# Nanobody mutations against a sigma 54 modulation/S30EA-like ribosomal protein

The target is a sigma 54 modulation/S30EA-like ribosomal protein from Sphaerotilaceae, possibly a single domain of it.

Target sequence: MHIEFESRDPATTLLRDTLQQRLRSALRRLAWWVPHARVRLVDDNGPRGGQDKRCQLQLSPRQGPPVVVTAVADDWRTAFERALARAAQGLRRRHARQQDRPLLTGR

Starting nanobody (VHH): DVQLQASGGGSVQAGGSLRLSCVASQNNIDQMMMGWYRQVPGSQRERVALILRGNTLYAGSVEGRFTISRDNAKNSIYLQMNNLKPEDSAVYYCRAFYYGAYWGQGTQVTVSS

Backbone model:
Amino acid sequence: MHIEFESRDPATTLLRDTLQQRLRSALRRLAWWVPHARVRLVDDNGPRGGQDKRCQLQLSPRQGPPVVVTAVADDWRTAFERALARAAQGLRRRHARQQDRPLLTGR
Amino acid sequence: DVQLQASGGGSVQAGGSLRLSCVASQNNIDQMMMGWYRQVPGSQRERVALILRGNTLYAGSVEGRFTISRDNAKNSIYLQMNNLKPEDSAVYYCRAFYYGAYWGQGTQVTVSS
């Protein structure tokens, strides 16, 4: 799985390795089907507090449209975990529907 | 909730050193992004240093003079402040990010000429 990491806040560079490892672990059983992911972290308001940390997670399967989820929390780790949970659930449901299709063998 | 207790502030002359400590109420602080912020009256809090596992980030004004560190066994982070300058005078706050964002109470640092 190729993971692109995008952020403008230098503090998020501390999270890159941890979030990439978490993403690869969470999607390990789907990795052949989902070759690409993008994680974008944004701080809407800086250190003022509240739910101002945003994570956009895009998961791009080999077939079908990407799953794009955005979540907000008062820290990036929580925002990331919320986005991951929603995106992974959506992917698992789509993957299960594709496995229920009859196989068409042309050869 | 994470509760944070900061200590180690005080008064020193310029060129001196201080070490701030922050104890967290939760175990396994190696999974938390933690750090130090400071505030001069009338200004917003500014980020001084952050640590997550072995990775650190410093404000340009303190790089080379301040060192953040973590002791997982004591559930603590530290800020070693060397070559202190009058412009480092502020209230210093510990912060943690762990399924939420948390502040400690401030500790005053005063650097005189």

The site spans two helical stretches, P10 to T18 and W76 to E81, together with loop residues D9, D74 and D75 and strand residue K53. Numbering is sequential along each chain, not by an antibody scheme. Structures and binding effects, however plausible, are computed rather than measured.

Each variant is built on the current lead and compared with it. Mutations are always in the nanobody, and target residues are marked as such.

## 1. F97E

Introduce F97E in CDR3 and what you get is a predicted improvement in binding. Like phenylalanine, glutamate packs against target D75, but it also hydrogen-bonds to the backbone of target W76. Nanobody Q31, R95 and Y98 gain contacts too. These additions seem to outweigh placing two acids close together. F97E is carried forward.

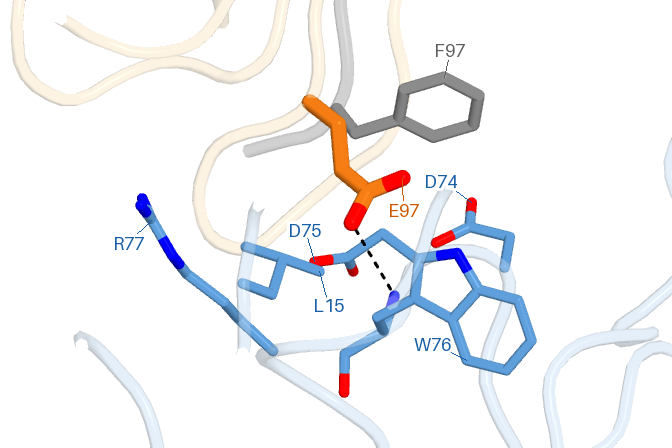
F97E (old side chain gray, new orange) beside target D75, W76 and R77 (blue). These views use one predicted model apiece and draw its polar contacts as dashes; the discussion ignores those that don't recur across predictions.

## 2. Q31D+E97Y+Y98W

Scored Q31D+E97Y+Y98W. Predicted verdict: loss. In CDR1, D31 keeps the backbone hydrogen bond to target R77. Y97, however, loses the bond to target W76, and W98 only grazes the target R77 that tyrosine lay against. Larger rings may fit this polar patch poorly. The lead stands.

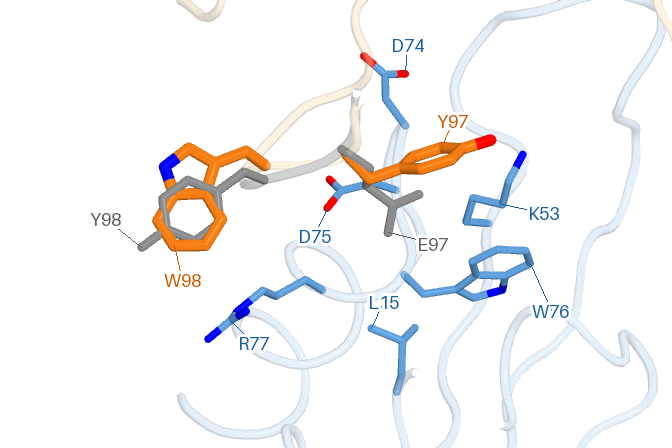
E97Y+Y98W near target D75, W76 and R77.

## 3. L52K+G100S+A101M

Swapped into the current lead, L52K+G100S+A101M severely impairs predicted binding. In the lead, CDR2's L52 rests on target L14 and L15, G100 makes backbone hydrogen bonds to target D75 and T78, and A101 touches target D74. The variant cannot be placed reliably, so its contacts offer no explanation. It is dropped.

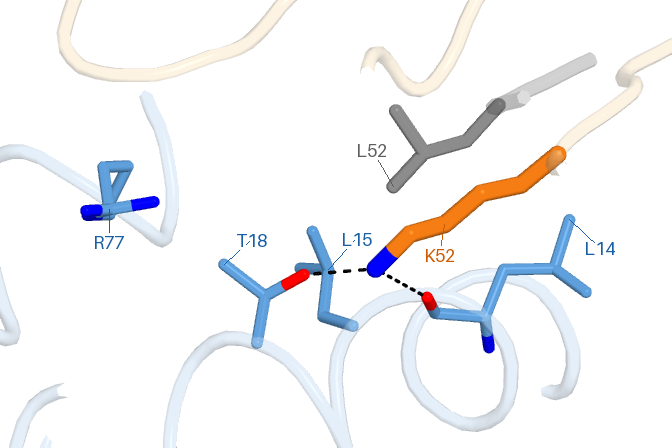
L52K with target L14, L15, T18 and R77.

## 4. Y99T+A101L

What is modeled here is Y99T+A101L, and it appears to impair binding. Y99 lies against target R77 and E81, while the shorter threonine only brushes target D75 and T78. L101 extends its packing from target D74 to D75, but nanobody Q31 and R95 lose hydrogen bonds. Removing the ring is a plausible cost. Neither mutation is kept.

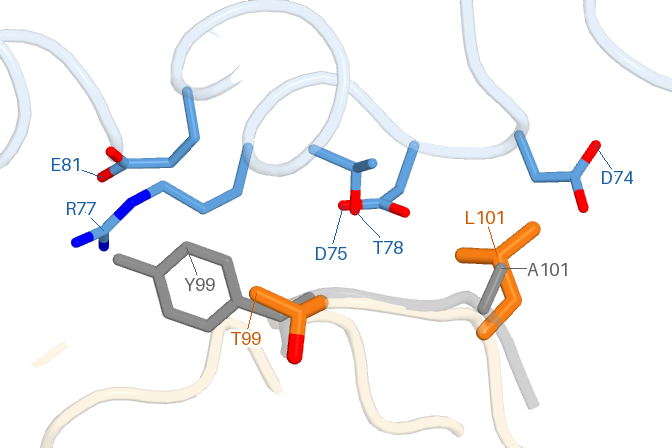
Y99T+A101L among target D74, D75, R77, T78 and E81.

## 5. E97V+Y99K+A101K

Predicted affinity after E97V+Y99K+A101K: sharply reduced. Valine cannot make E97's side-chain hydrogen bond, and K99 gives up the packing on target R77 and E81. K101 forms a salt bridge with target D52 but also approaches the positive target K53. One new ion pair apparently cannot repay these losses, and the lead stays.

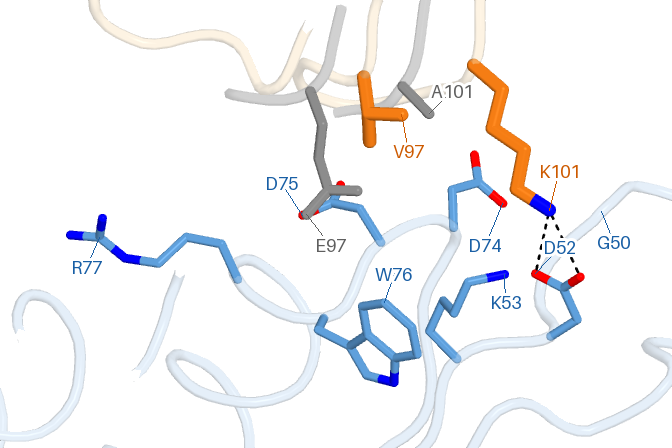
E97V+A101K near target D52, K53, D75 and W76.

## 6. L50P+L57E+Y99F

Introduce L50P+L57E+Y99F and predicted binding declines steeply. In CDR2, P50 still touches target A11 and L14, while E57 trades target A11 for L14, putting a charge against a nonpolar surface. F99 keeps target R77 but loses E81 and the backbone bond to D75. Proline may also strain CDR2, though the effects cannot be separated. The variant is set aside.

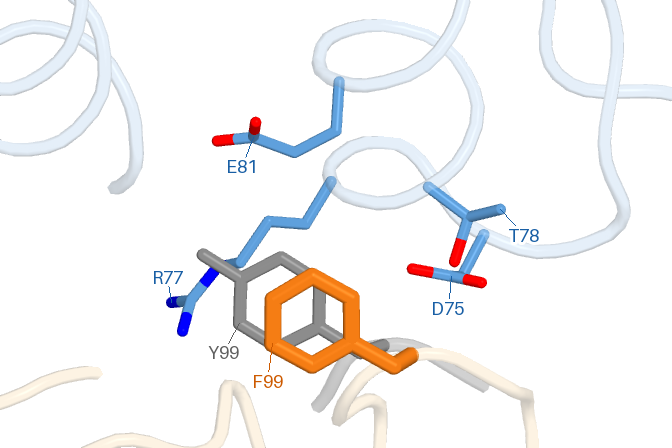
Y99F with target D75, R77, T78 and E81.

## 7. L52R+N55Q

Scored L52R+N55Q, both in CDR2. Predicted verdict: gain. Arginine preserves leucine's packing on target L14 and L15 and adds hydrogen bonds to target T18 and the L14 backbone, despite the like charge of target R77 nearby. Q55 settles against target L14, which asparagine hardly reached. Long side chains with polar tips seem to suit this helix. Both are carried forward.

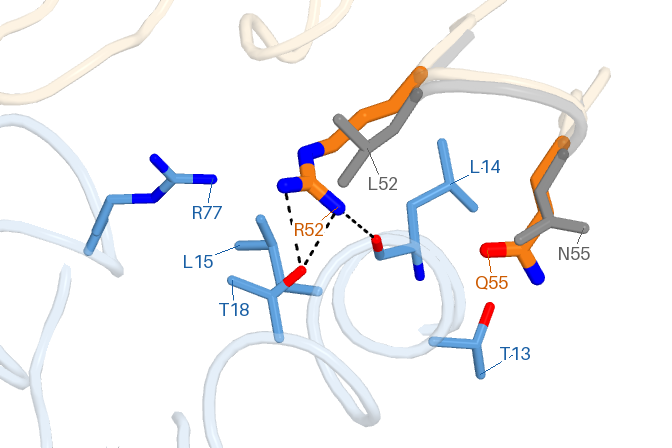
L52R+N55Q beside target L14, L15, T18 and R77.

## 8. A101I

Swapped into the current lead, A101I strongly impairs predicted binding. Isoleucine touches target D75 as well as D74, but nanobody R95 loses its hydrogen bond to target D74, G100 its bond to target T78, and M33 its contact with target W76. In this background, the branched side chain may shift CDR3. The lead keeps alanine.

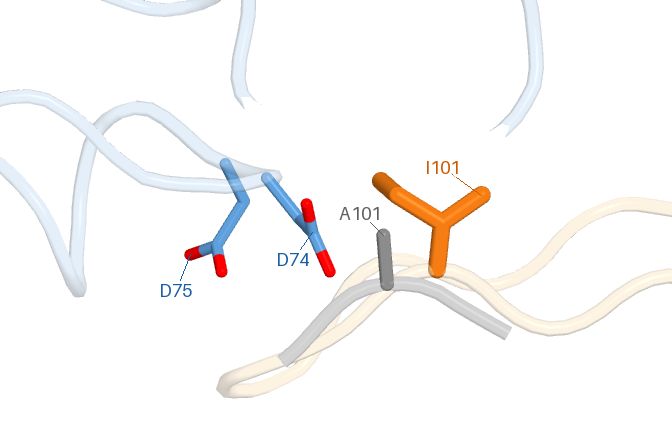
A101I next to target D74 and D75.

## 9. G54S

What is modeled this time is G54S, and it appears to leave binding essentially unaffected. Neither residue at this CDR2 position contacts the target steadily. Nanobody M33 slips off target W76 at no evident cost. The lead is unchanged.

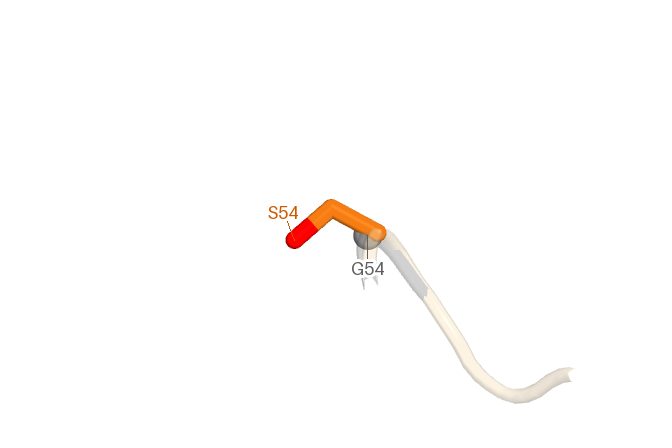
G54S, with no target residue close enough to draw.

## 10. G100E

Predicted affinity after G100E: reduced. Glycine's backbone hydrogen bonds to target D75 and T78 dwindle to glancing contact, although nanobody Y99 picks up a bond to T78. A side chain here probably hinders the loop's close approach, and an acid may also be repelled by target D75. Glycine stays.

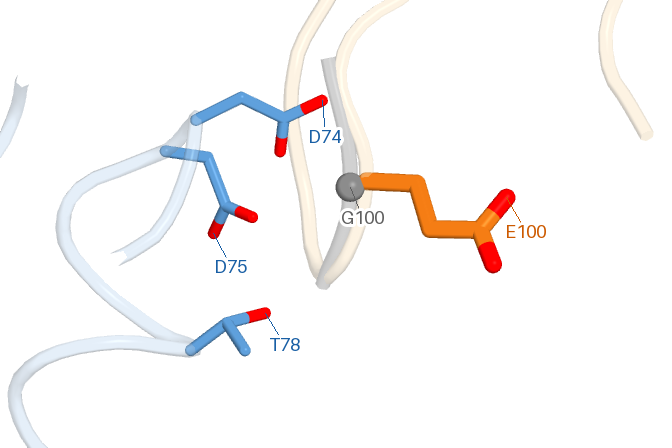
G100E near target D74, D75 and T78.

## 11. R95K

Introduce R95K in CDR3 and there is no real shift in predicted binding. Arginine hydrogen-bonds to the target D74 backbone but sits near the positive target K53, whereas lysine makes no lasting contact. Losing an attraction and a repulsion together may even out. E97's bond to target W76 also disappears, so it is not always essential. R95 is retained.

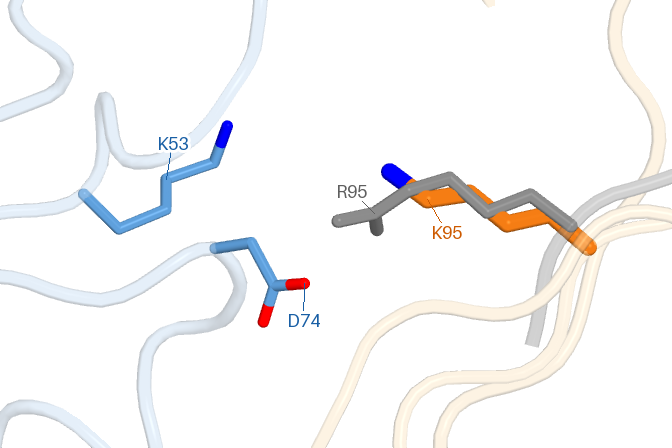
R95K with target K53 and D74.

## 12. L50S+R52E+Y98D

Scored L50S+R52E+Y98D. Predicted verdict: heavy loss. The mutations replace residues that contact target A11 (from L50), L14, L15 and T18 (from R52), and R77 (from Y98). No dependable pose emerges, so lost packing and hydrogen bonding are only a likely explanation. The lead stands.

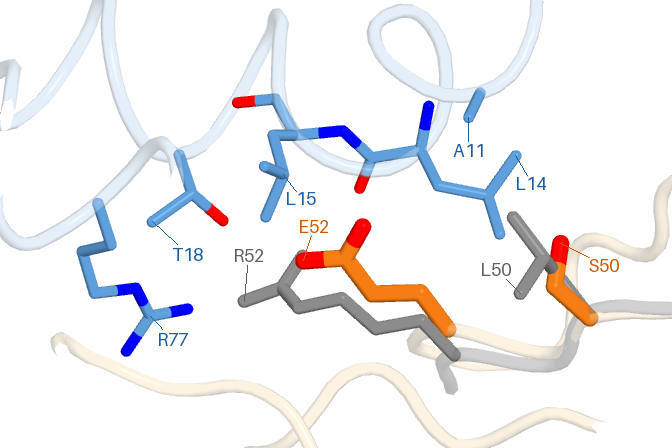
L50S+R52E laid onto the lead's pose, with target A11, L14, L15 and T18.

## 13. M33V

Swapped into the current lead, M33V in CDR1 weakens predicted binding. Methionine spans target L14, L15 and W76, but valine reaches only L15. It is probably too short for this hydrophobic patch, even with nanobody L50 regaining contact with target L14. Valine is not adopted.

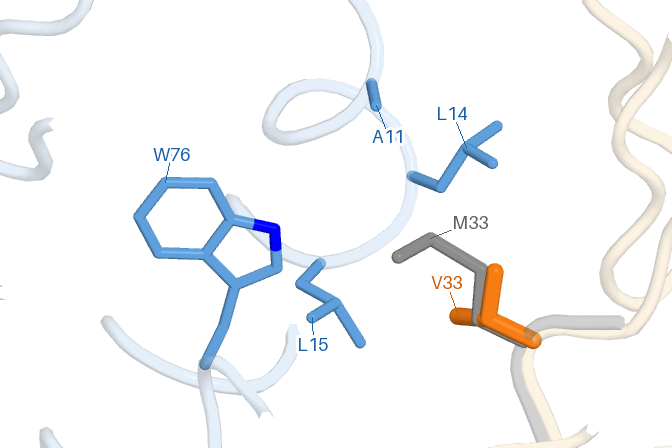
M33V against target L14, L15 and W76.

## 14. L50W+R52Y+G100E

What is modeled in this case is L50W+R52Y+G100E, and it appears to impair binding severely. Bulky rings replace L50 and R52 against the helix carrying target A11 and L14, and G100E is already unfavorable alone. Crowding is plausible, but the pose is too uncertain to show it. Nothing is carried forward.

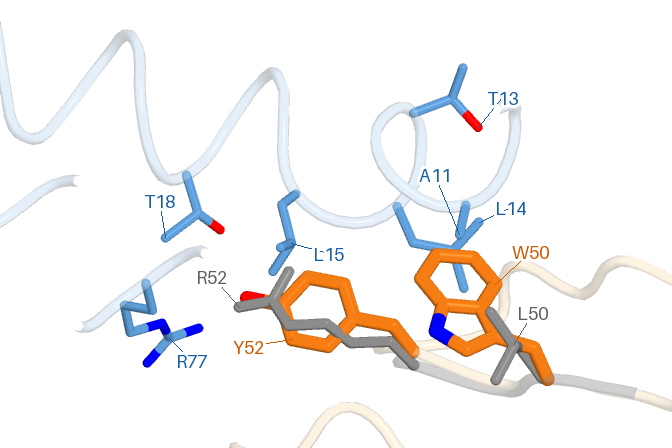
L50W+R52Y laid onto the lead's pose, with target A11, L14, L15 and T18.

## 15. M33L+Y98N+A101I

Predicted affinity after M33L+Y98N+A101I: improved. L33 touches fewer residues than methionine but, unlike valine, holds target L14. N98 replaces packing on target R77 with a hydrogen bond, and nanobody R53 gains a bond to target T18. I101 covers target D74 and D75, with the same hydrogen bonds lost as in variant 8.

Since A101I alone is strongly unfavorable, its partners presumably compensate for it or change how it fits. The contacts do not settle which. All three are carried forward.

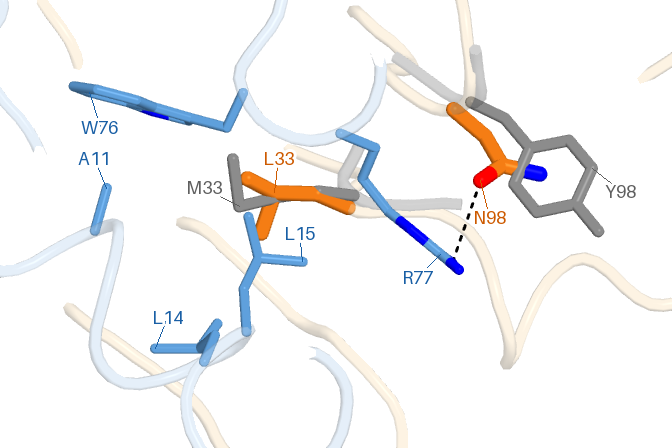
M33L+Y98N with target L14, L15, W76 and R77.

## 16. L57V+G100K

Introduce L57V+G100K and predicted binding falls sharply. L57 covers target P10 and A11, and G100 holds the backbone bond to target D75. The variant has no trustworthy pose. Its result fits a preference for glycine at 100, though the shorter valine may contribute. The lead is kept.

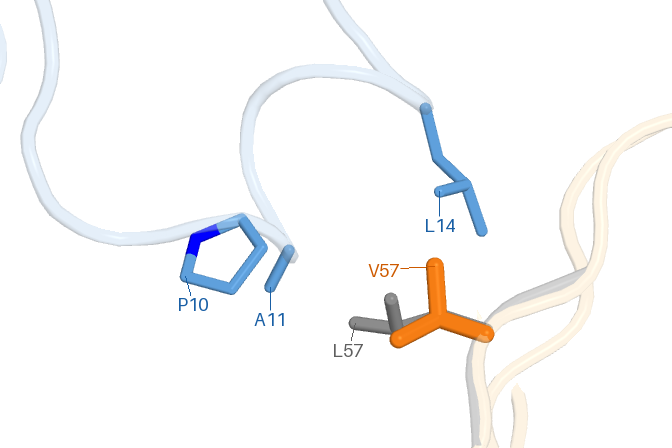
L57V laid onto the lead's pose, with target P10, A11 and L14.

## 17. Q55L+E97S+G100A

Scored Q55L+E97S+G100A. Predicted verdict: large loss. In the lead, these positions contact target L14, W76 and D75. Serine shortens the reach of position 97, and alanine adds a methyl group where the loop runs close to the target. Without a reliable pose, no single cause can be assigned. The variant is dropped.

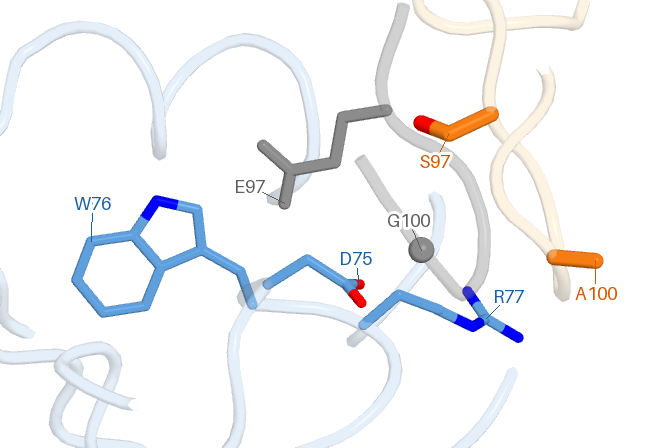
E97S+G100A near target D75, W76 and R77.

## Best design

Variant 15 is the best overall, carrying M33L+L52R+N55Q+F97E+Y98N+A101I. It is predicted to bind far better than the starting nanobody, and its interface is modeled with confidence.

Final sequence: DVQLQASGGGSVQAGGSLRLSCVASQNNIDQMLMGWYRQVPGSQRERVALIRRGQTLYAGSVEGRFTISRDNAKNSIYLQMNNLKPEDSAVYYCRAENYGIYWGQGTQVTVSS

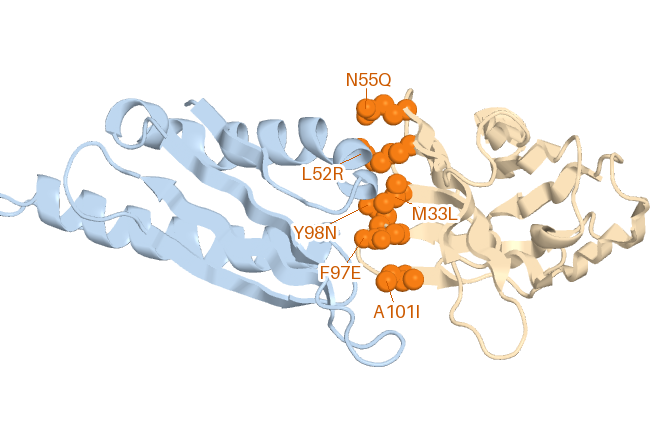
The final complex, with the target pale blue, the nanobody pale orange and side chains that differ from the start as orange spheres.

## What this target wants from a binder

Against target P10, A11 and L14, the predictions favor medium-sized hydrophobic side chains, here L33, L50 and L57. Alongside them, long polar residues suit CDR2: R52 and Q55 lie on target L14, while R52 and R53 hydrogen-bond to target T18. Framework R47 keeps its salt bridge with target D9, though it is never varied.

Against target D74 to R77, the predictions favor a close-fitting, hydrogen-bonding CDR3: glutamate at 97, a small polar residue such as asparagine at 98, tyrosine at 99 and glycine at 100. Charge alone is a poor guide, since both E97 and R52 sit near like charges. G54S and R95K make little difference.

The predictions argue against valine at 33, glutamate at 100 and isoleucine at 101 without its accompanying mutations. Every variant that replaces L50, L57, E97, Y99, G100 or an established R52 also fares worse, although most of that evidence comes from combined mutations.